# A nanobody against the ASPP2-like RA domain

A phenylalanine sat beside acidic residues on a helix of the target, the apoptosis-stimulating of p53 protein 2-like RA domain-containing protein. The binder, a nanobody, was modelled against this helix. All structures and binding outcomes here came from computation, and none was measured.

Target sequence: MLNFDCRSMILTVYLSDGEQALTEVPITPETSCRDVVEFCKEPGESGCHLAEVWRGNERAIPFEHMMYEHLQKWGPRKQEVKFFLRHEDSPTESSDQGGCNSNPFAVCN

Starting binder: QLQLVESGGGLVQAGGSMRLSCAASRNIADDEVGWHRQAPGKQRELVAKILKSMIQYADSVKGRFTISRDNTKNTVYLQMNSLKVEDTAVYYCAALDYEEDRWYWGQGTQVTVSS

Modelled complex:
Amino acid sequence: MLNFDCRSMILTVYLSDGEQALTEVPITPETSCRDVVEFCKEPGESGCHLAEVWRGNERAIPFEHMMYEHLQKWGPRKQEVKFFLRHEDSPTESSDQGGCNSNPFAVCN
Amino acid sequence: QLQLVESGGGLVQAGGSMRLSCAASRNIADDEVGWHRQAPGKQRELVAKILKSMIQYADSVKGRFTISRDNTKNTVYLQMNSLKVEDTAVYYCAALDYEEDRWYWGQGTQVTVSS
């Protein structure tokens, strides 16, 4: 097998806050968060981002993160995590784009 | 600037096959590319789209149409099998340029399926 990466995972992305709509997409080590956002949004939508929710805690995933590796770092807990496509016109959801919230591996002290 | 040129359309009998090509003026390996169609009197609808490993089809074409690409030729294909009269439309290629956050469209290619 010549440098071909056969690894993939299925990522479930909820398309609405009510979890009534979802899509499942195959991701590989080459799939960025930005790719997932652009693929899942409707044509003409702007200001979308991917959020992860674990036990009621929500974090935005930085666009440059590679989603395959990101899921692997959740390990067994990835089954407890839900991923949502969020829109910028969601009220009062300012994310602190620096520091801890922009990198799920960062240790906030 | 991204230019897209569709080709491969024409007349085909119901049950037949046809392959459309969308040639891009630059590398589009990292761009979202899709095929859309518009039948007379109807709104334009998505047929299939591809972004890296992610592929989506309209329900009406699942199992009959296959989107693929050849990044060495900057070309995206739509293989259409088991064609129905209902597939008659102008087919358009569209691509999203990430850097410009802008959609680019081809001029379209006519597909006519006769019974």

Numbering runs sequentially along each chain, without an antibody scheme. The phenylalanine was target F39, and its acidic neighbours were D35 and E38. Each step was built on and compared with the best design so far, called the reference, which was initially the starting binder.

## CDR2 and CDR3 along the helix

The first step was M54V+Y98K. In CDR2, M54 had rested against target V25, D35, V36 and F39, while Y98 in CDR3 had touched target R34 and E38 and hydrogen-bonded to D35. Swapping in the pair left a much weaker predicted binder. The variant could not be placed reliably on the target, perhaps because valine lacked methionine's reach, although either substitution could have been responsible.

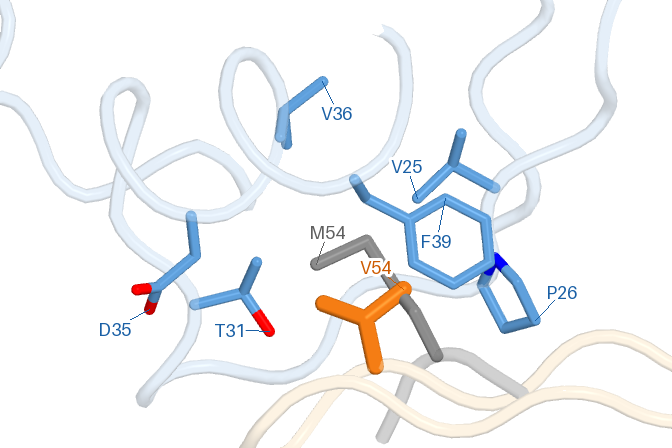
M54V is shown near target V25, D35, V36 and F39, with the old side chain gray, the new one orange and target residues blue. The close-ups each come from a single predicted structure, whose polar contacts are dashed; a bond that most other predictions lack is treated as absent in the text.

L51D+I55Y changed a leucine lying against target D35 and F39 and an isoleucine that only grazed F39. Carrying both, the binder was expected to be far weaker than the reference. No dependable pose emerged. A carboxylate at 51 would plausibly have been repelled by target D35 and made a poor partner for an aromatic ring.

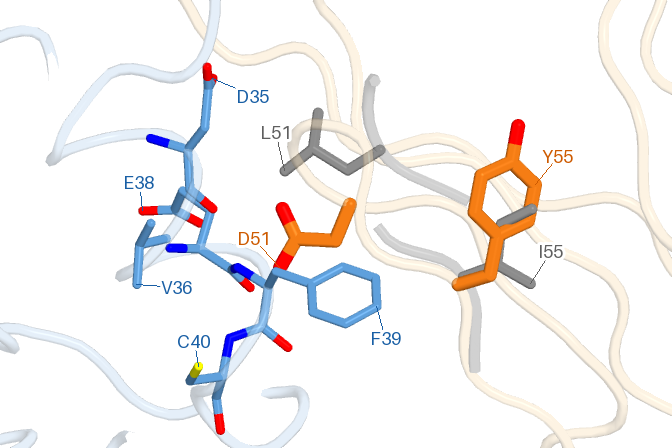
L51D+I55Y is overlaid on the earlier pose beside target D35, E38 and F39.

Y98R+W103F replaced the tyrosine over target R34, D35 and E38, along with a tryptophan that had no consistent contact. With these substitutions, predicted affinity rose, and the variant became the reference. R98 formed a salt bridge with target D35 and leaned on E38, while F103 found no steady partner. Charge pairing was the likely benefit, though the substitutions were not separated. Binder E32 also came close to the similarly charged target E38.

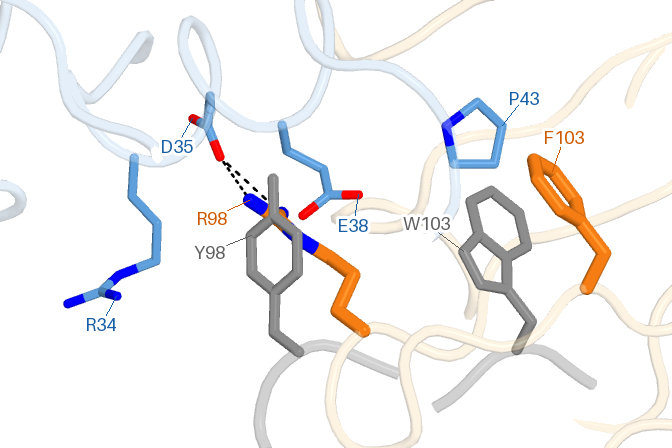
Y98R+W103F is shown with target R34, D35, E38 and P43.

## Around target D35, E38 and F39

D31I+E32Q altered CDR1, where D31 had no lasting contact and E32 lay near target E38. Swapping these in left predicted binding about as good as before, so the reference was kept. I31 stayed unengaged, Q32 merely brushed target E38 and F39, and R98 picked up contact with target R34. Removing a like charge apparently did not suffice in this pairing.

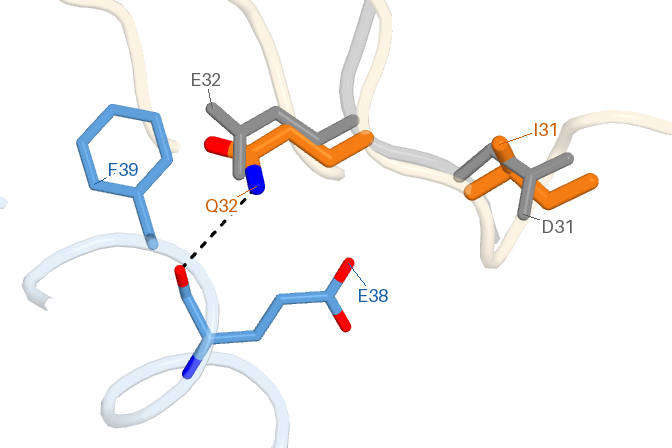
D31I+E32Q is shown beside target E38 and F39.

S53F+R98K replaced a serine that touched target P26 and hydrogen-bonded to its backbone, plus the arginine paired with target D35. Carrying them, the binder was modelled as far weaker than the reference. Its placement became uncertain. Phenylalanine has no side-chain donor, and lysine keeps arginine's charge without its broad hydrogen-bonding head, so either might have cost a polar contact.

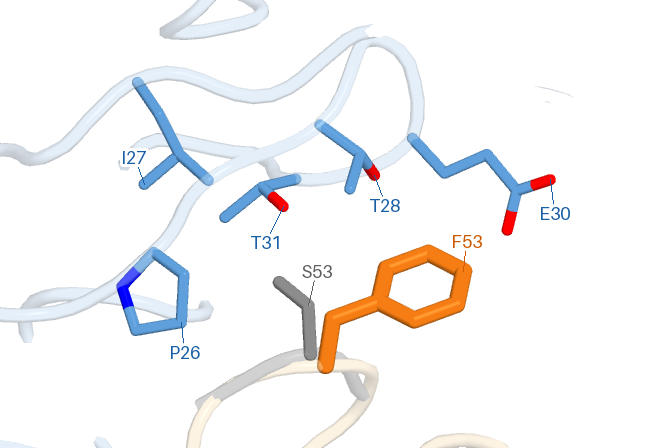
S53F is overlaid on the earlier pose near target P26, T28 and T31.

L96D+R98G changed residues that both lay against target E38, with R98 also bridging to target D35. With this pair, computed affinity fell sharply. G96's counterpart in this variant, D96, brought negative charge up to target E38, G98 had no steady contact, and binder L51 lost its packing against target E38. Removing a positive charge while adding a negative one probably suited this acidic patch poorly.

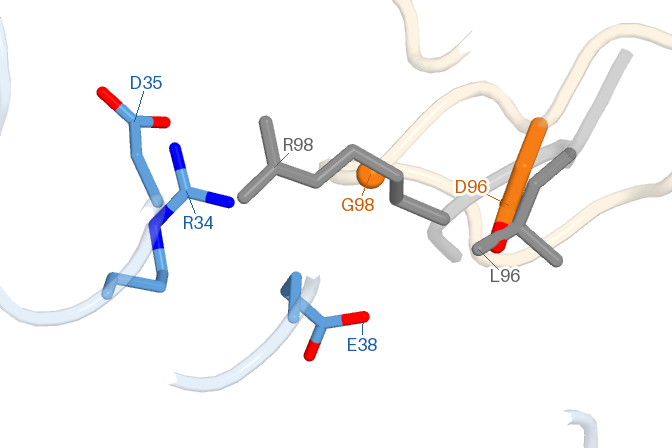
L96D+R98G is shown facing target R34, D35 and E38.

K49L+I55Y replaced a lysine that lay against target F39 and hydrogen-bonded to its backbone, and the isoleucine at that residue's edge. Swapping them in left a far weaker binder in the prediction. No trustworthy pose remained. Leucine could not have supplied the lysine's hydrogen bond, though the bulkier tyrosine may also have interfered.

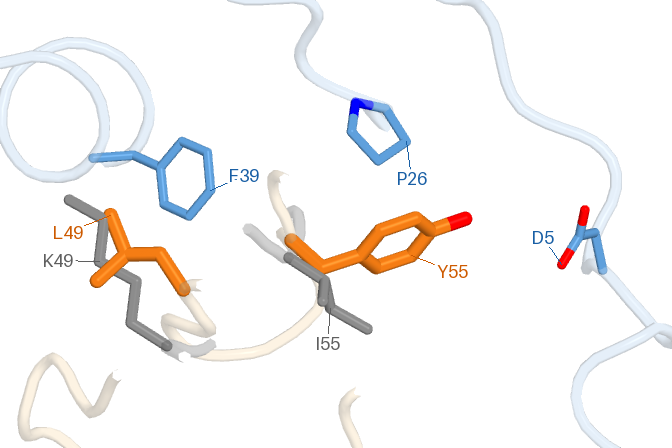
K49L+I55Y is shown with target D5, P26 and F39.

I55L+R98Q changed the light contact with target F39 and the arginine spanning target D35 and E38. Carrying this pair, the binder was predicted to be much weaker than the reference. The pose moved, with L55 skimming target P26 and F39. Q98 still touched target E38, but L96 no longer did. The salt bridge to target D35 was gone, a likely part of the cost.

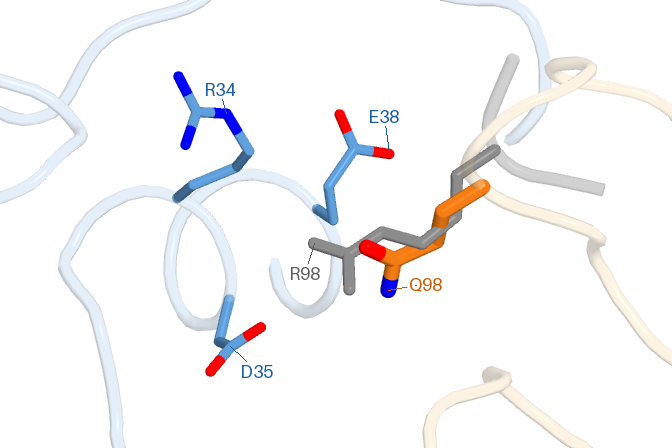
R98Q is shown beside target R34, D35 and E38.

## The helix end and its flanking strand and loops

E32Q+I50L replaced the glutamate near target E38 and an isoleucine that scarcely reached target F39. With these, modelled affinity rose, giving a new reference. In a shifted pose, Q32 hydrogen-bonded to the backbone of target E38, F39 and K41, while L50 stayed peripheral. Binder Q56 gained a hydrogen bond to target T23, and L96 met target K41. In exchange, K52 and S53 lost their bonds to the target backbone, and R98 approached the positive target R34.

An amide can donate to carbonyls exposed at a helix end, which probably helped. Yet E32Q had brought no gain alongside D31I, so its value seemed to depend on the accompanying substitution or the pose.

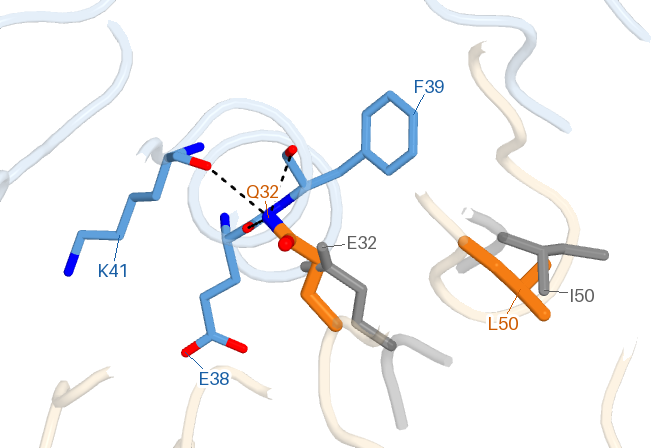
E32Q+I50L is shown with target E38, F39 and K41.

L51N+I55V changed the leucine covering target D35, E38 and F39 and the isoleucine bordering F39. Swapping in both left the binder far weaker by prediction. Neither new residue made more than glancing contact. Q32 gained packing against target F39, but Q32 and F103 lost contacts with target K41, and Q56 its bond to target T23. Leucine's nonpolar bulk may have steadied the wider interface.

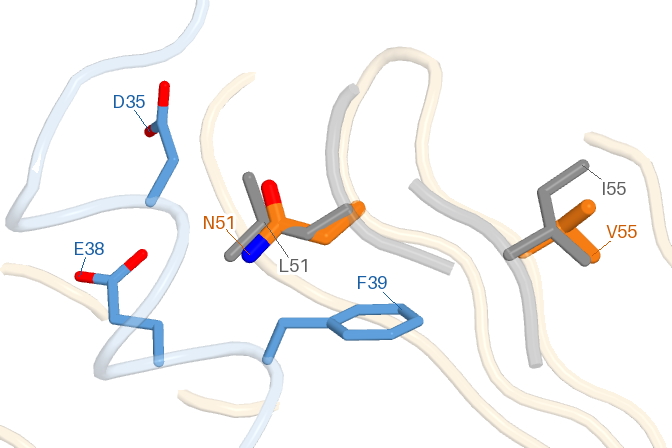
L51N+I55V is shown near target D35, E38 and F39.

K49W+F103Y replaced the lysine bonded to target F39 and a phenylalanine that now lay along target K41, E42 and P43. Carrying these, the binder was computed to be much weaker than the reference. The pose shifted: W49 touched target F39 without hydrogen bonding, and Y103 kept only target P43. S53 regained its bond to target P26, but Q32 lost those to target F39 and K41, and L51 slipped off target E38. The larger side chains may have displaced the binder from the helix end.

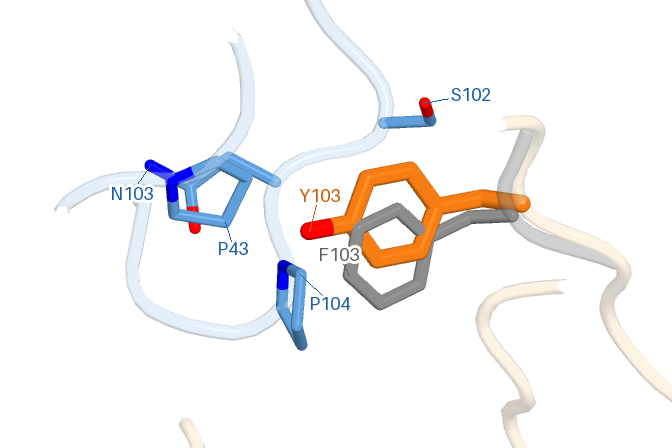
F103Y is shown near target P43 and P104, with the old binder overlaid on the new pose.

S53H+L96G changed a serine now just brushing target P26, T28 and T31, and a leucine resting on target E38 and K41. With this pair, predicted affinity rose, and the variant became the reference. H53 settled against target P26, T28 and T31, hydrogen-bonding to T31 and the P26 backbone. G96 had no steady contact, while D101 reached target S46. Q56 left target F39, and R98 lost a salt bridge to target E38. Histidine's combination of ring and polar atoms probably outweighed the losses, although glycine may have helped by relaxing CDR3.

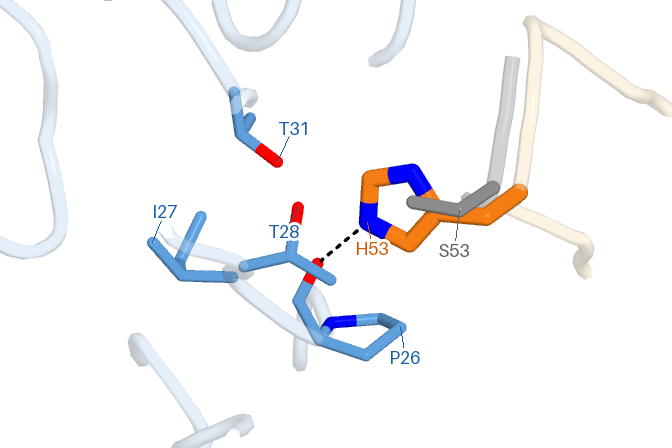
S53H is shown among target P26, I27, T28 and T31.

## The side chains and backbone from target R34 to P43

R98W+F103M replaced the arginine, which touched target R34 and E38 and paired with D35, and the phenylalanine along target K41 to P43. Swapping them in left a much weaker predicted binder. It had no reliable pose, so the missing charge and the missing ring at 103 both remained possible causes.

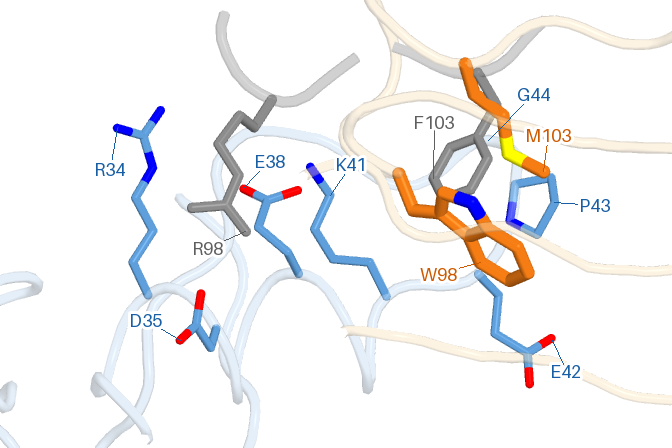
R98W+F103M is overlaid on the earlier pose near target D35, E38, K41 and P43.

H53F+R98K changed the histidine bonded to target P26 and T31 and the arginine bridging to target D35. Carrying both, the binder was expected to be far weaker than the reference. F53 only grazed target P26 and T28, and K98 touched target E38 without a salt bridge, although Q56 returned to target F39. Keeping a ring and a charge apparently did not replace the original hydrogen-bonding geometry.

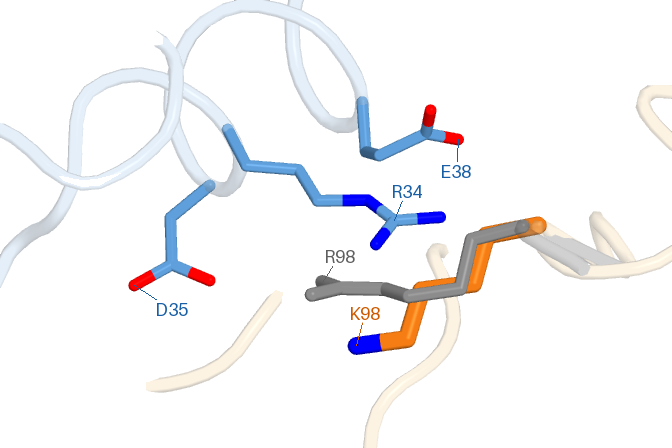
R98K is shown beside target R34, D35 and E38.

Q32W+K49E replaced residues that both hydrogen-bonded to the backbone of target F39, with Q32 also reaching target E38 and K41. With these substitutions, modelled affinity fell steeply. No convincing pose was found. Glutamate could not donate to a carbonyl, and tryptophan may have crowded the helix end.

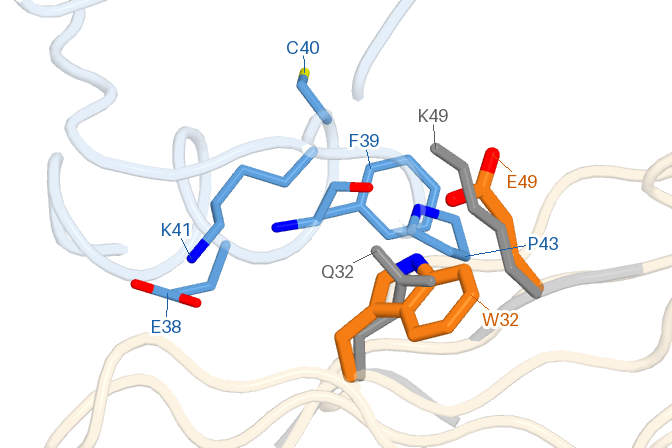
Q32W+K49E is overlaid on the earlier pose near target E38, F39 and K41.

Q32K+D101Y changed that same glutamine and an aspartate that paired with target K41, touched S46 and hydrogen-bonded to the G47 backbone. Swapping in the pair left predicted binding far weaker. K32 preserved the backbone bonds and leaned on target F39, whereas Y101 hardly met target K41, G44 and S46. F103 lost contact with target K41, and R98 its backbone bond with target R34. This pointed toward D101Y without isolating it.

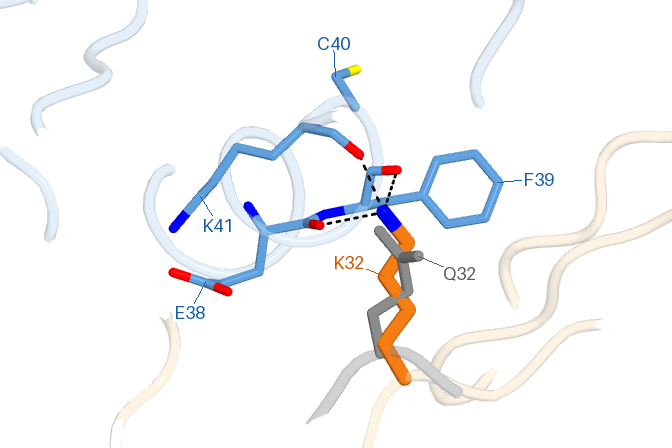
Q32K is shown with target E38, F39, C40 and K41.

Q32N+I55L shortened the amide bonded to target E38, F39 and K41 and altered the marginal contact with F39. Carrying them, the binder was predicted to be weaker than the reference. N32 lay against target E38 and kept the bonds to E38 and F39 but not K41, while L55 remained marginal. Asparagine was probably too short to span the helix end.

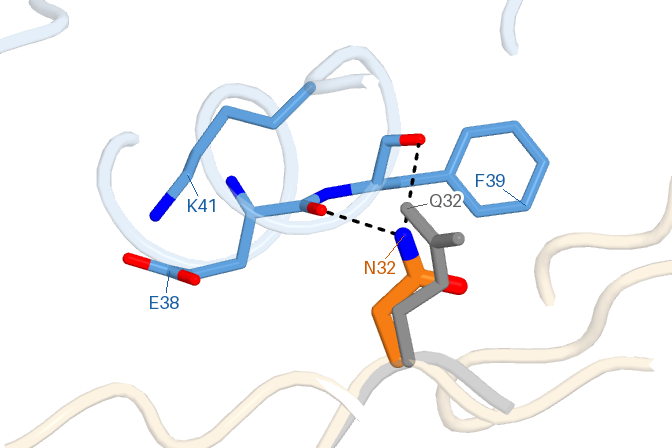
Q32N is shown beside target E38, F39 and K41.

L51Q+F103L replaced the leucine over target D35, E38 and F39 and the ring along target K41 to P43. With both, computed affinity fell a long way. The binder could not be positioned with confidence. Added polarity at 51 or a smaller surface at 103 could have undermined the packing.

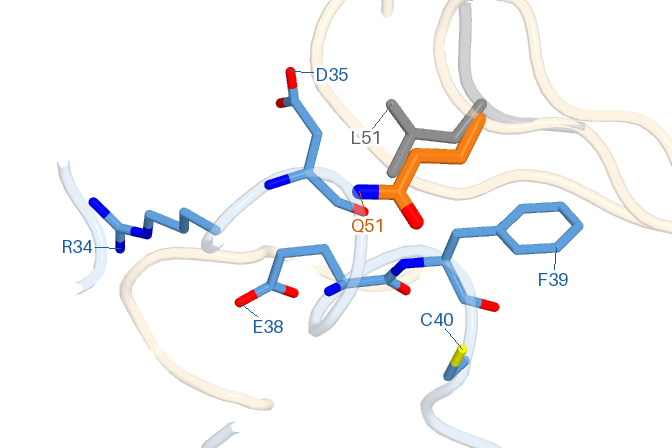
L51Q is overlaid on the earlier pose near target D35, E38 and F39.

K49L+I55V changed the lysine bonded to target F39 and the isoleucine at its margin. Swapping these in left a far weaker binder in the model, with no reliable pose. K49L had now fared poorly with different partners at 55, suggesting that the lysine's amino group mattered, though it was never changed alone.

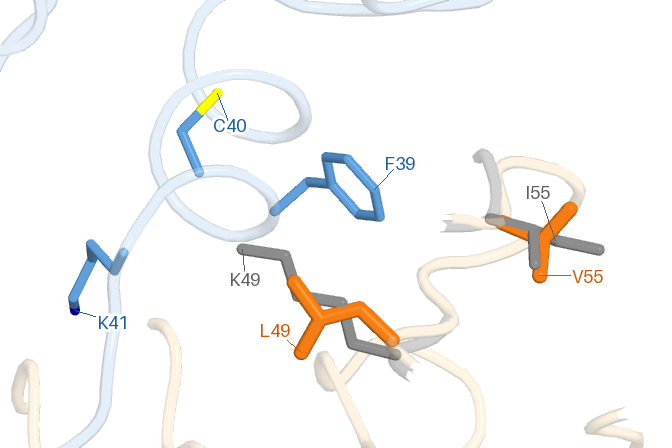
K49L+I55V is overlaid on the earlier pose near target F39, C40 and K41.

## The whole interface

The best design carried E32Q+I50L+S53H+L96G+Y98R+W103F. It had a confidently modelled interface and was predicted to bind far better than the start.

Final binder: QLQLVESGGGLVQAGGSMRLSCAASRNIADDQVGWHRQAPGKQRELVAKLLKHMIQYADSVKGRFTISRDNTKNTVYLQMNSLKVEDTAVYYCAAGDREEDRFYWGQGTQVTVSS

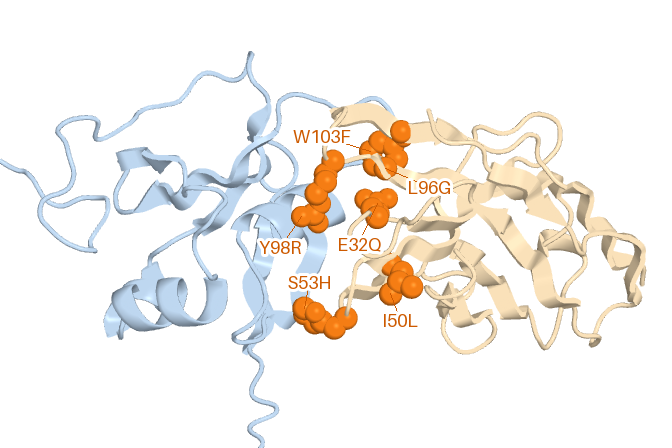
The final complex is shown with the target pale blue, the binder pale orange and side chains that differ from the start as orange spheres.

The predictions favored nonpolar binder residues, L51 and M54, against target F39, with the long donors Q32 and K49 reaching the backbone at the helix end. They favored positive charge at target D35, supplied by binder K52 and R98, and a hydrogen-bonding ring, H53, beside target P26 and T31. Along the following loop, acidic D101 paired with target K41, while binder F103, H36 and W105 laid rings against target P43.

Variants fared worse in prediction when they made position 51 polar, shortened 54 or the amide at 32, put phenylalanine at 53, or gave up K49, R98, D101 or F103. Changes at 55 also accompanied losses, which its faint contacts did not explain. Because substitutions always came in pairs, each single-position preference remained an inference.